Shaping a minibinder against a Kribbella phosphotransferase

The starting design is a helical minibinder of 74 residues, lying against a mostly helical patch of its target, a phosphotransferase from Kribbella. All structures and binding effects described here come from prediction, not experiment.

Target sequence: MVAHRNKLLTAVETLPRARCHLDLWVSNVIRRPTGEIALLDWAFTGDGAMGEDIGNHIPDAVFDLFWPAEHMRELAETCIEGYLEGLHEAGWRGDPSQVRLAVMASGVKYAWLLPGLLARASDKSHKAYHQEADSQHLFQQRGLALAFVADWCSQALDQL

Starting binder sequence: NENILALLLGLLKNGNRDLFLELFDDIMDDEEYKERFKKVLKLFKELYDEYKDSDDEQIKELIKVIKKIIEKYQ

Predicted complex (target, then binder):
């Protein structure tokens, strides 16, 4: 996966580019009383692939327990379809499969969290930070999320 | 440790056995992670000893995968 990681990251750099938020997690998304959605904290804005923000958002939502891992597919499908609709409404007429590839390939950075997550899960000196039951749920959900993004990486590699 | 078990059971539940093994093989090829992986193998041996006689079918499946990793990389 080191060679696969570099291959995926290189491929993302060749996909259609846009100005991306690049820090799009649940705490940076606010629904206004009028029903409108606002994005906060554009400090990390930069060049990225169309779909990269979505690919980061979905695993982050589960890793922080904002969304149950068992519904990641539904979240991903909903976010991707909404993003593509927004691109079309804004005048973009490119190939949606390139956006989907960017979403899936962006998941590679989460697959590499496995060794660090195993180390944190074994840290007996910090069990009081999270109640043991809450910690087991947290790590179970992260395991489910890692399986999901590993499958994304496999699908993306098949398209290269 | 029950947190390690929870993480690995989550990882195995929706992925197939081959995907789990491929992830571990790829991490083993990464020089940056070799030191962390030695600690992980030690944890896997402890987990195997603790849960090898479990009646739970998901834990049995996990233990089979862990045993393969221990045998391959020890």
């Amino acid at each position: 996966m080191v060679a696969h990681r570099n291959k995926l990251l290189t491929a993302v750099e060749t996909l259609p580019r846009a100005r991306c938020h690049l820090d799009l997690w649940v705490s940076n998304v606010i629904r206004r009383p009028t029903g409108e959605i606002a994005l906060l904290d554009w400090a990390f804005t930069g060049d990225g692939a169309m779909g990269e923000d979505i690919g980061n958002h979905i695993p982050d939502a589960v890793f922080d327990l904002f969304w149950p891992a068992e519904h990641m597919r539904e979240l991903a499908e909903t976010c991707i379809e909404g993003y593509l609709e927004g691109l079309h409404e804004a005048g973009w007429r490119g190939d949606p499969s390139q956006v989907r590839l960017a979403v899936m390939a962006s998941g590679v950075k989460y697959a590499w969290l496995l060794p660090g997550l195993l180390a944190r899960a074994s840290d007996k000196s910090h069990k009081a930070y999270h109640q043991e039951a809450d910690s087991q749920h947290l790590f179970q959900q992260r395991g489910l999320a890692l399986a999901f993004v590993a499958d994304w990486c496999s699908q993306a590699l098949d398209q290269l | 440790n029950e947190n390690i078990l929870a993480l690995l059971l989550g990882l195995l539940k929706n992925g197939n056995r081959d995907l789990f093994l491929e992830l571990f093989d790829d991490i083993m090829d990464d020089e940056e992670y070799k030191e962390r992986f030695k600690k992980v193998l030690k944890l896997f041996k402890e987990l195997y000893d603790e849960y090898k006689d479990s009646d739970d079918e998901q834990i049995k499946e996990l233990i089979k995968v862990i045993k393969k990793i221990i045998e391959k990389y020890q």

The binder's first helix runs along two stretches of the target, L114 to S122 and S135 to A147. Its second helix reaches target M1, A111, L114, P115 and A150, and its third meets target W112, P115 and L118. Mutations always refer to the binder, and each trial is made from, and compared with, the best design so far.

What does I27N do in the second helix? Predicted binding is essentially unchanged. The isoleucine rests against target L114 and P115, whereas the asparagine touches target W112 and hydrogen-bonds to it. The new polar contact may offset the lost nonpolar ones. The mutation is not kept.

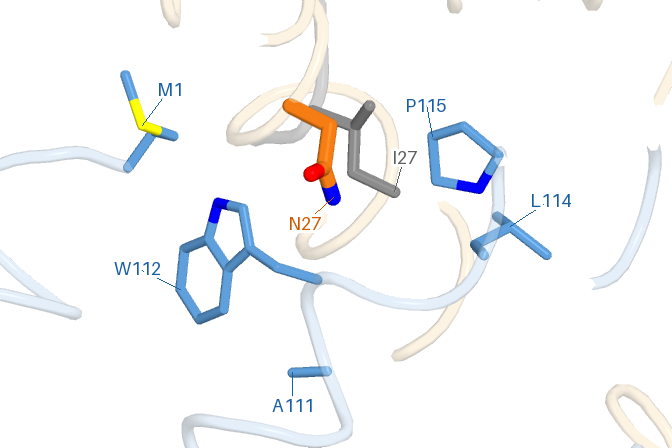
I27N beside target W112, L114 and P115, with the old side chain gray, the new one orange and target residues blue. Here and below, any dashes link polar atoms that lie close in one sampled model; the description keeps to bonds found in a majority of the models.

How does E2Q/K13F/F24Y/Y33G fare? Predicted affinity is much lower. Originally, binder E2 hydrogen-bonds to target Q136, while binder K13, F24 and Y33 touch target L144, L114 and W112, respectively. The variant cannot be placed reliably, so its contacts are unknown and no single mutation can be blamed.

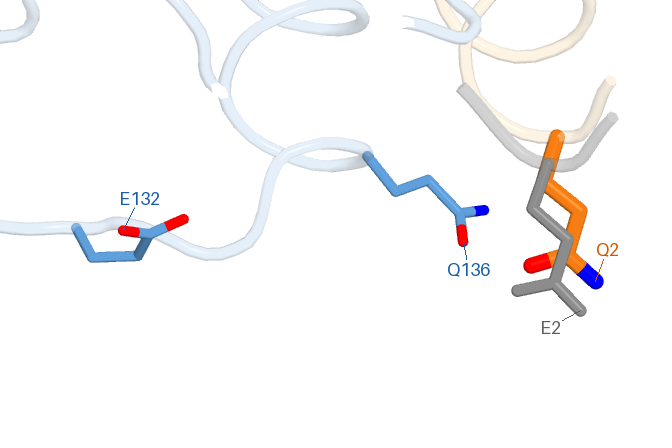
E2Q near target E132 and Q136.

What follows from E2K/L7N/L23I/Y33R? Predicted binding is reduced. The binder shifts, and positions 2 and 33 lose their hold on target Q136 and W112. Binder L7 lies among target L117, L118, F139 and R142, but its replacement meets only target G143. Binder I23 keeps target A111 and trades L114 for W112 and P115. Putting a polar amide in the largely oily setting of position 7 is a plausible cost, though not an isolated one.

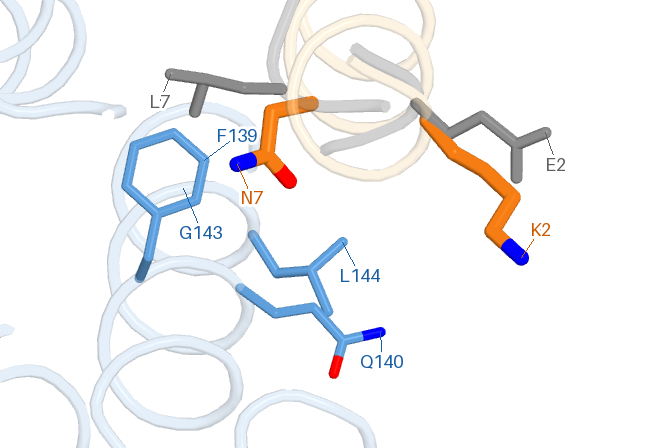
L7N and E2K with target F139, Q140, G143 and L144, the old binder laid onto the new pose.

What happens with N3G/K13I/L23F/V40H? Predicted affinity is lower, and the binder's placement becomes uncertain. Glycine removes the side chain that fits among target A121, S135 and F139, and histidine brings polarity to where binder V40 meets target L118. Either could matter, as could the other two mutations.

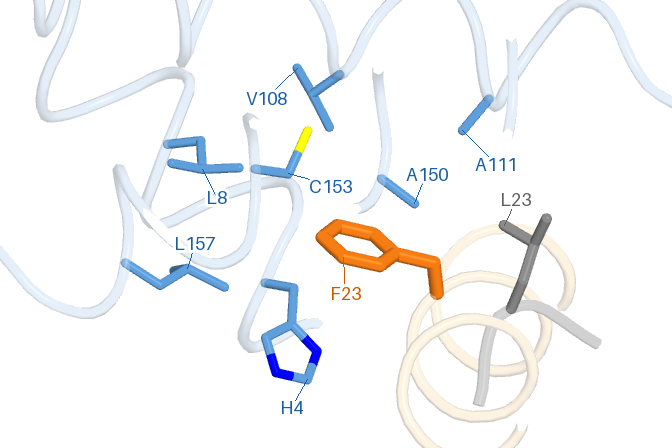
L23F near target H4, A111, A150 and C153.

What is the effect of L11N, in the first helix? It reduces predicted binding. The leucine nestles among target L114, G143, L146 and A147, with a backbone hydrogen bond to G143. No dependable pose emerges for asparagine, whose amide is probably a poor match for these nonpolar neighbors.

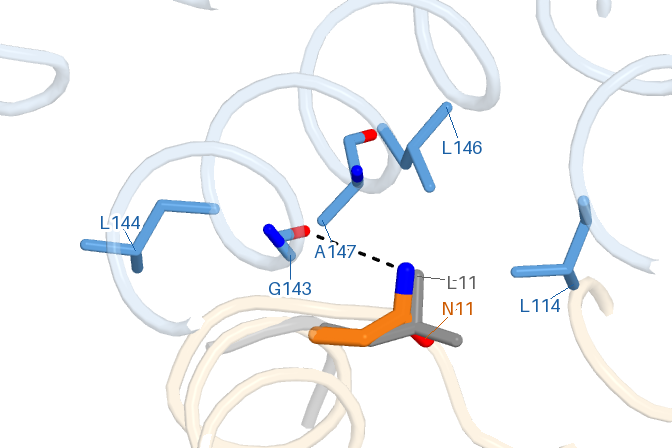
L11N among target L114, G143, L146 and A147.

How does the design respond to L8T? Predicted affinity falls. Binder L8 leans on target L118, and the variant has no clear binding position. Threonine is shorter, more polar and less suited to a helix, so it may weaken either that contact or the first helix itself.

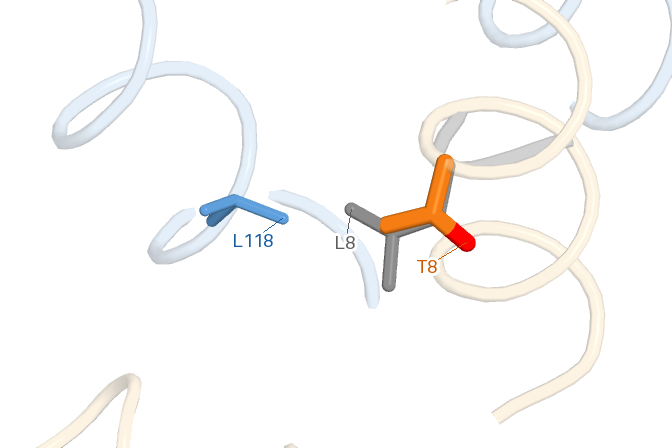
L8T next to target L118.

Does D26I, in the second helix, make a difference? Predicted binding stays about the same. The aspartate touches target M1, and the isoleucine touches target W112 instead. Exchanging charge for a hydrophobic group seems to matter little here, and the starting design remains the best so far.

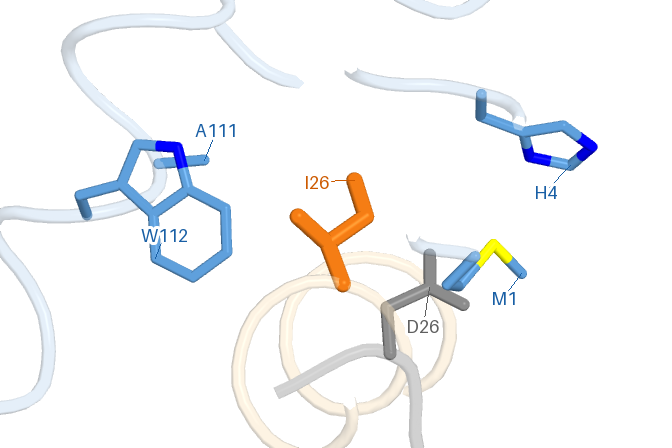
D26I with target M1, H4, A111 and W112.

What comes of L7W? Predicted binding is sharply reduced, with no trustworthy model of the complex. Leucine sits closely surrounded by target L117, L118, F139 and R142. Tryptophan is also hydrophobic, but its broad, rigid rings probably need more room than this spot offers.

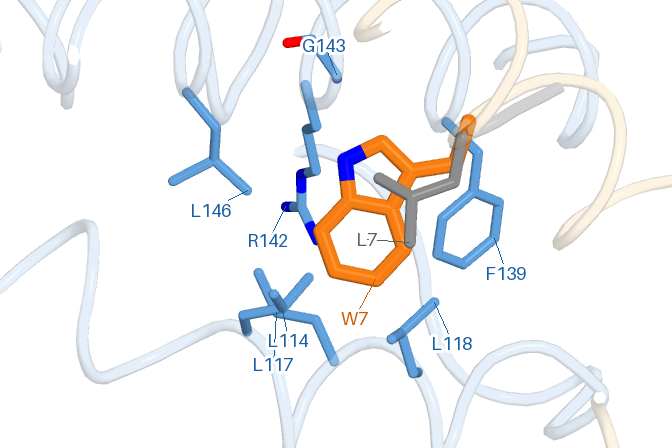
L7W among target L117, L118, F139 and R142.

Where does L11S lead? To lower predicted affinity, without a settled pose. Serine is too short to fill the space leucine occupies between target L114, L146 and A147. Together with the asparagine result, this suggests that position 11 needs nonpolar bulk.

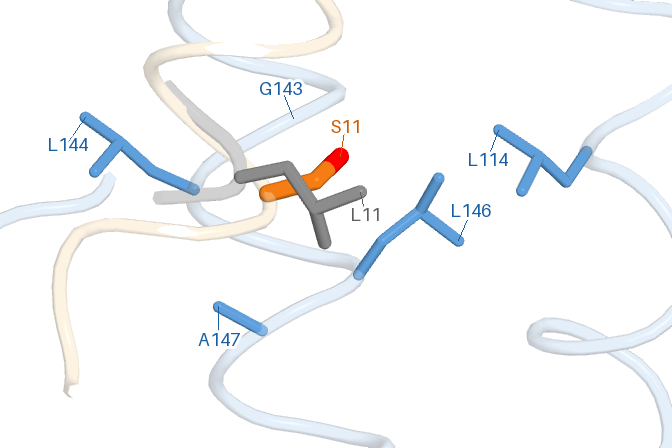
L11S near target L114, G143, L146 and A147.

How does E2R/L23F/Y33V/R36L turn out? Predicted binding is reduced. The mutations reverse the charge beside target Q136, put a ring by target A111 and L114, and shorten the side chains that meet target W112 and P115. With the new pose unresolved, the contacts cannot say which matters.

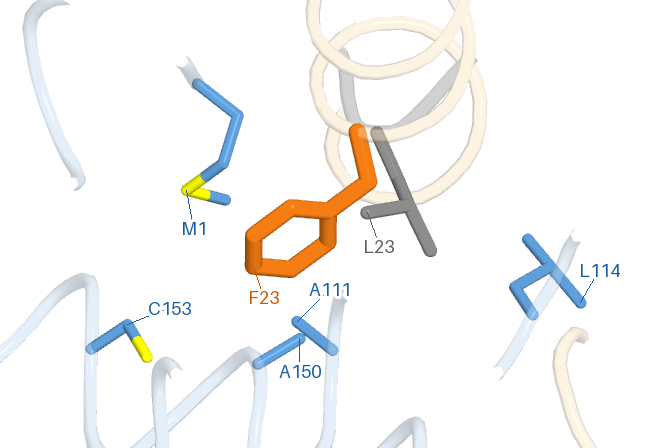
L23F beside target A111, L114 and A150.

What does N3Y do near the start of the first helix? Predicted affinity drops steeply. The asparagine tucks against target A121, S135 and F139 and hydrogen-bonds to the backbone of target Q136. The variant's position is unclear, but tyrosine is probably too large to reproduce that arrangement.

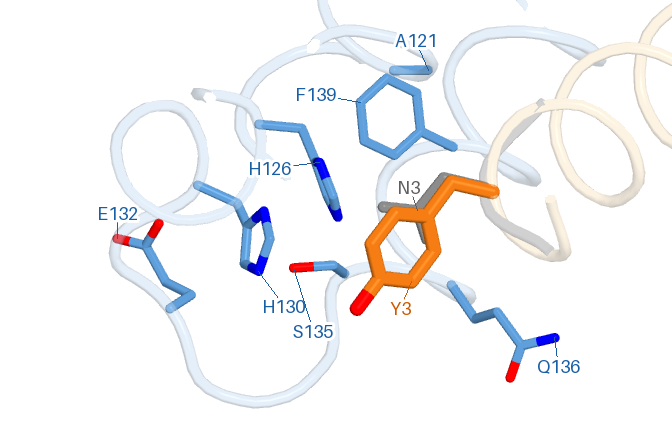
N3Y with target A121, S135, Q136 and F139.

What is the result of L23Q on its own? A large reduction in predicted binding. The leucine covers target A111 and L114, and the variant yields no reliable complex. Glutamine is similar in size, so its polar tip is the likelier problem on this hydrophobic surface.

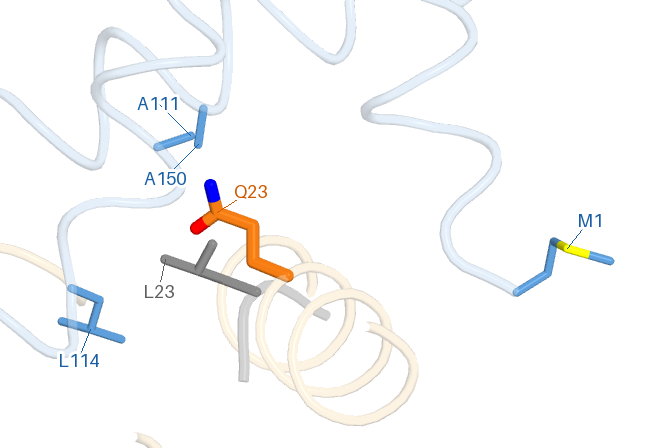
L23Q near target M1, A111, L114 and A150.

And what about N3F? Predicted affinity is far lower, and the pose is in doubt. Phenylalanine has no side-chain group that could replace asparagine's hydrogen bond to the backbone of target Q136. Both aromatic substitutions fare badly, which points to a tight space suited to a small polar residue.

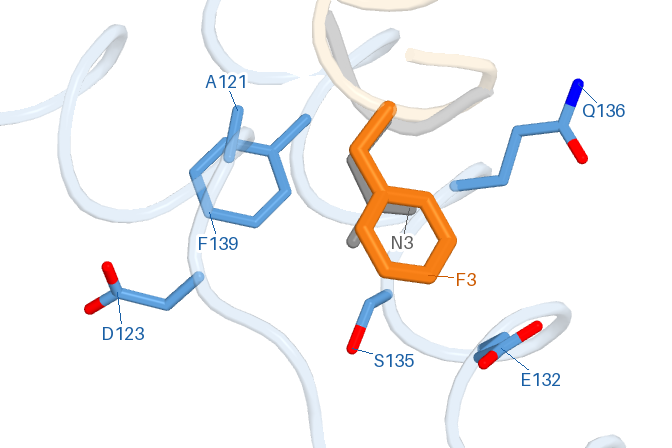
N3F with target A121, S135, Q136 and F139.

How does L23K compare? Predicted binding is reduced, and the model leaves the binder's location open. Lysine has a hydrocarbon stem, but it brings a charge to where leucine meets target A111 and L114. As with glutamine, the likely cost is polarity against a nonpolar patch.

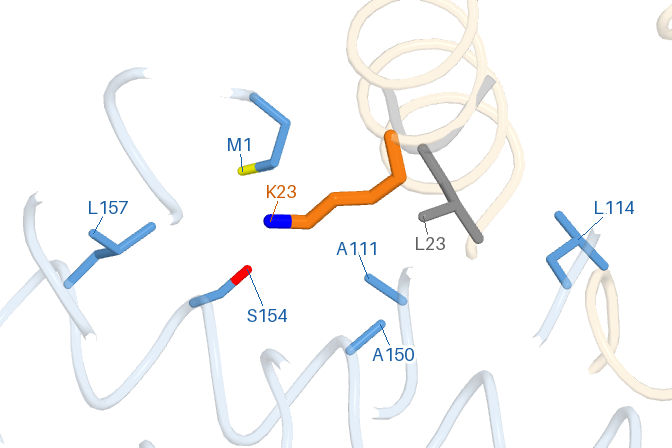
L23K near target A111, L114, A150 and S154.

What happens with L43E, in the third helix? Predicted binding is improved. The leucine only grazes target L118 and S122, while the glutamate hydrogen-bonds to S122, whose hydroxyl is a natural partner for a carboxylate. Binder N1 also gains hydrogen bonds to target S122 and the backbone of A121. These gains apparently outweigh the contacts lost between binder L8 and target L118, and between binder L11 and target L114 and A147. This variant becomes the best design so far.

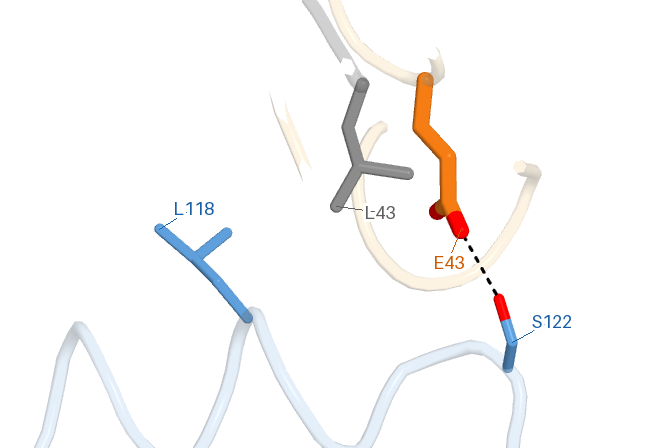
L43E beside target L118 and S122.

What does L23G/D26Q/I27Y/Y33F do on that background? Predicted affinity is much lower. Before the change, binder L23 just brushes target H4 and A150, binder D26 touches target W112, and binder I27 and Y33 meet target W112 and P115. Afterward there is no credible pose. Glycine may loosen the second helix, but its effect cannot be separated from the rest.

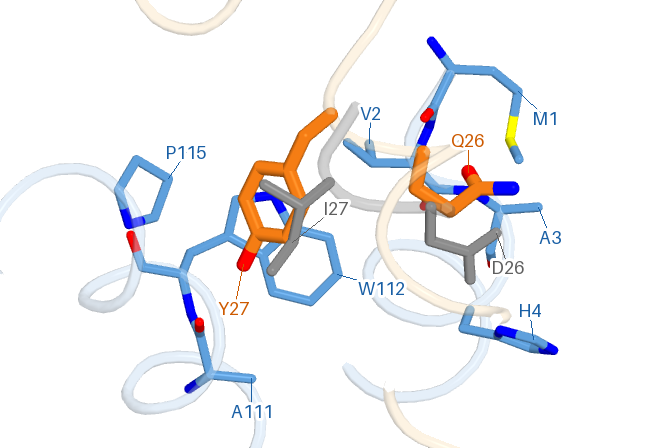
D26Q and I27Y near target M1, W112 and P115, the variant laid onto the earlier design's pose.

How does I4M/L11M/E22S/L23M fare? Predicted affinity is higher. Binder M4 keeps target L118 and A121 and adds S122. Binder M11 keeps target G143 and L146 and regains L114, though the backbone hydrogen bond is gone. Binder M23 now lies firmly against target L114, L146 and A150, while position 22 stays clear of the target. Elsewhere, binder L19 reaches target D151 and binder N1 loses its bond to target S122. Flexible, nonpolar methionines may follow this surface more closely, though no one mutation can take the credit. All four are carried forward.

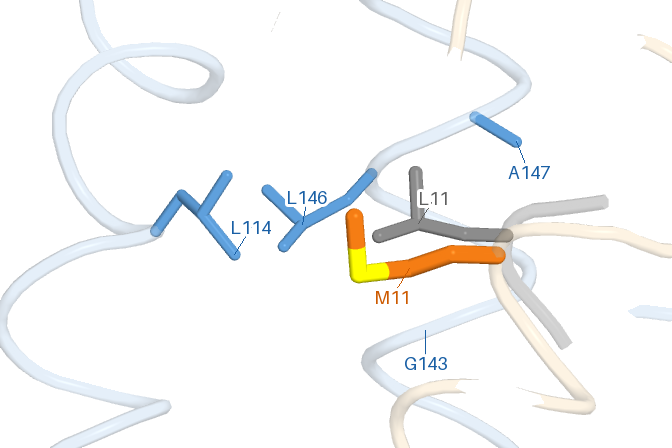
L11M among target L114, G143, L146 and A147.

What is the effect of N14G, at the end of the first helix? It improves predicted binding. The asparagine has no lasting contact with the target, and the glycine only skims target L144 and A147, but binder L19 gains a contact with A147. Glycine can adopt backbone angles that suit a helix end, so it may help its neighbors settle. The mutation joins the best design so far.

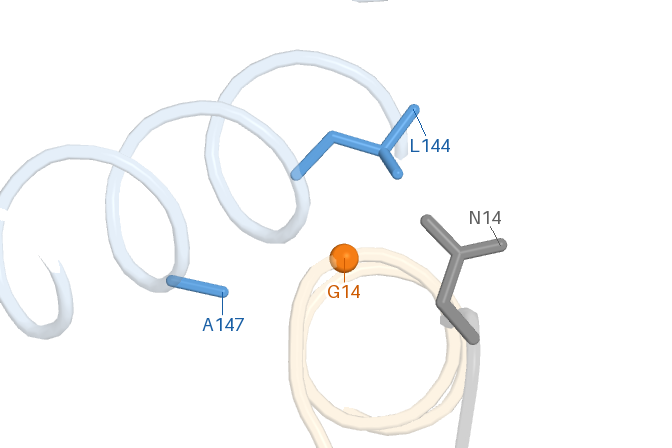
N14G near target L144 and A147, the old binder laid onto the new pose.

What comes of L7M/I27L/V40E/E43G? Predicted binding is greatly reduced. Binder M7 still meets target L117, L118 and F139, and binder L27 still meets target L114 and P115. Binder E40 adds target A119 but sets a charge against the hydrophobic target L118, with which binder F24 loses contact. Binder G43 gives up the hydrogen bond to target S122. The mutations at 40 and 43 are the likelier causes, though neither is tested alone.

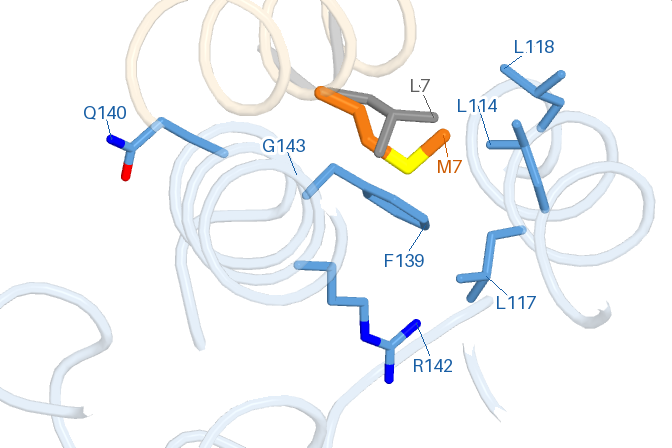
L7M with target L117, L118 and F139.

The best design overall carries I4M/L11M/N14G/E22S/L23M/L43E. Its predicted affinity is far higher than that of the starting design, and its interface is modelled with confidence.

Final binder sequence: NENMLALLLGMLKGGNRDLFLSMFDDIMDDEEYKERFKKVLKEFKELYDEYKDSDDEQIKELIKVIKKIIEKYQ

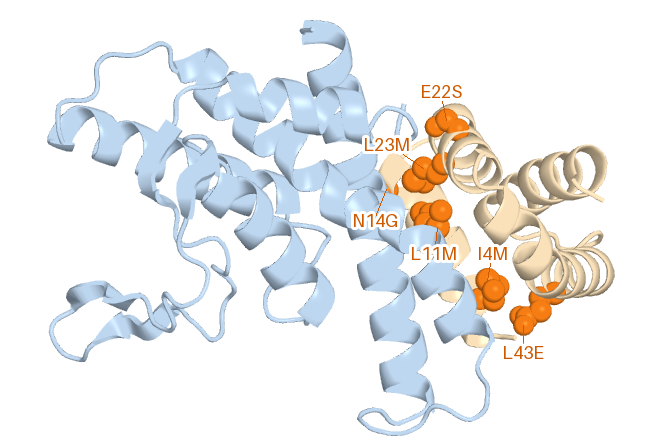
The whole final complex, with the target pale blue, the binder pale orange and side chains that differ from the start as orange spheres.

For this target, the predictions favor a hydrophobic center with hydrogen bonds around its edge. Binder L7 fits against target L117, L118 and F139, while positions 11 and 23 need nonpolar side chains, methionines in the best design, over target L114 and L146. Binder M4, F24, V40 and F44 gather around target L118, and binder L19 covers target A147 and A150. At the edge, the favored residues are a compact asparagine at 3, bonded to target S135 in the final model, and glutamates at 2 and 43, bonded to target Q136 and S122. Glycine suits position 14, and positions 26 and 27 each tolerate a change in polarity.

The predictions argue against aromatic rings at 3, tryptophan at 7, threonine at 8, and polar or charged side chains at 11 and 23. More tentatively, since the evidence comes from combined mutations, they also favor keeping position 40 nonpolar and preserving the hydrogen bond from position 43.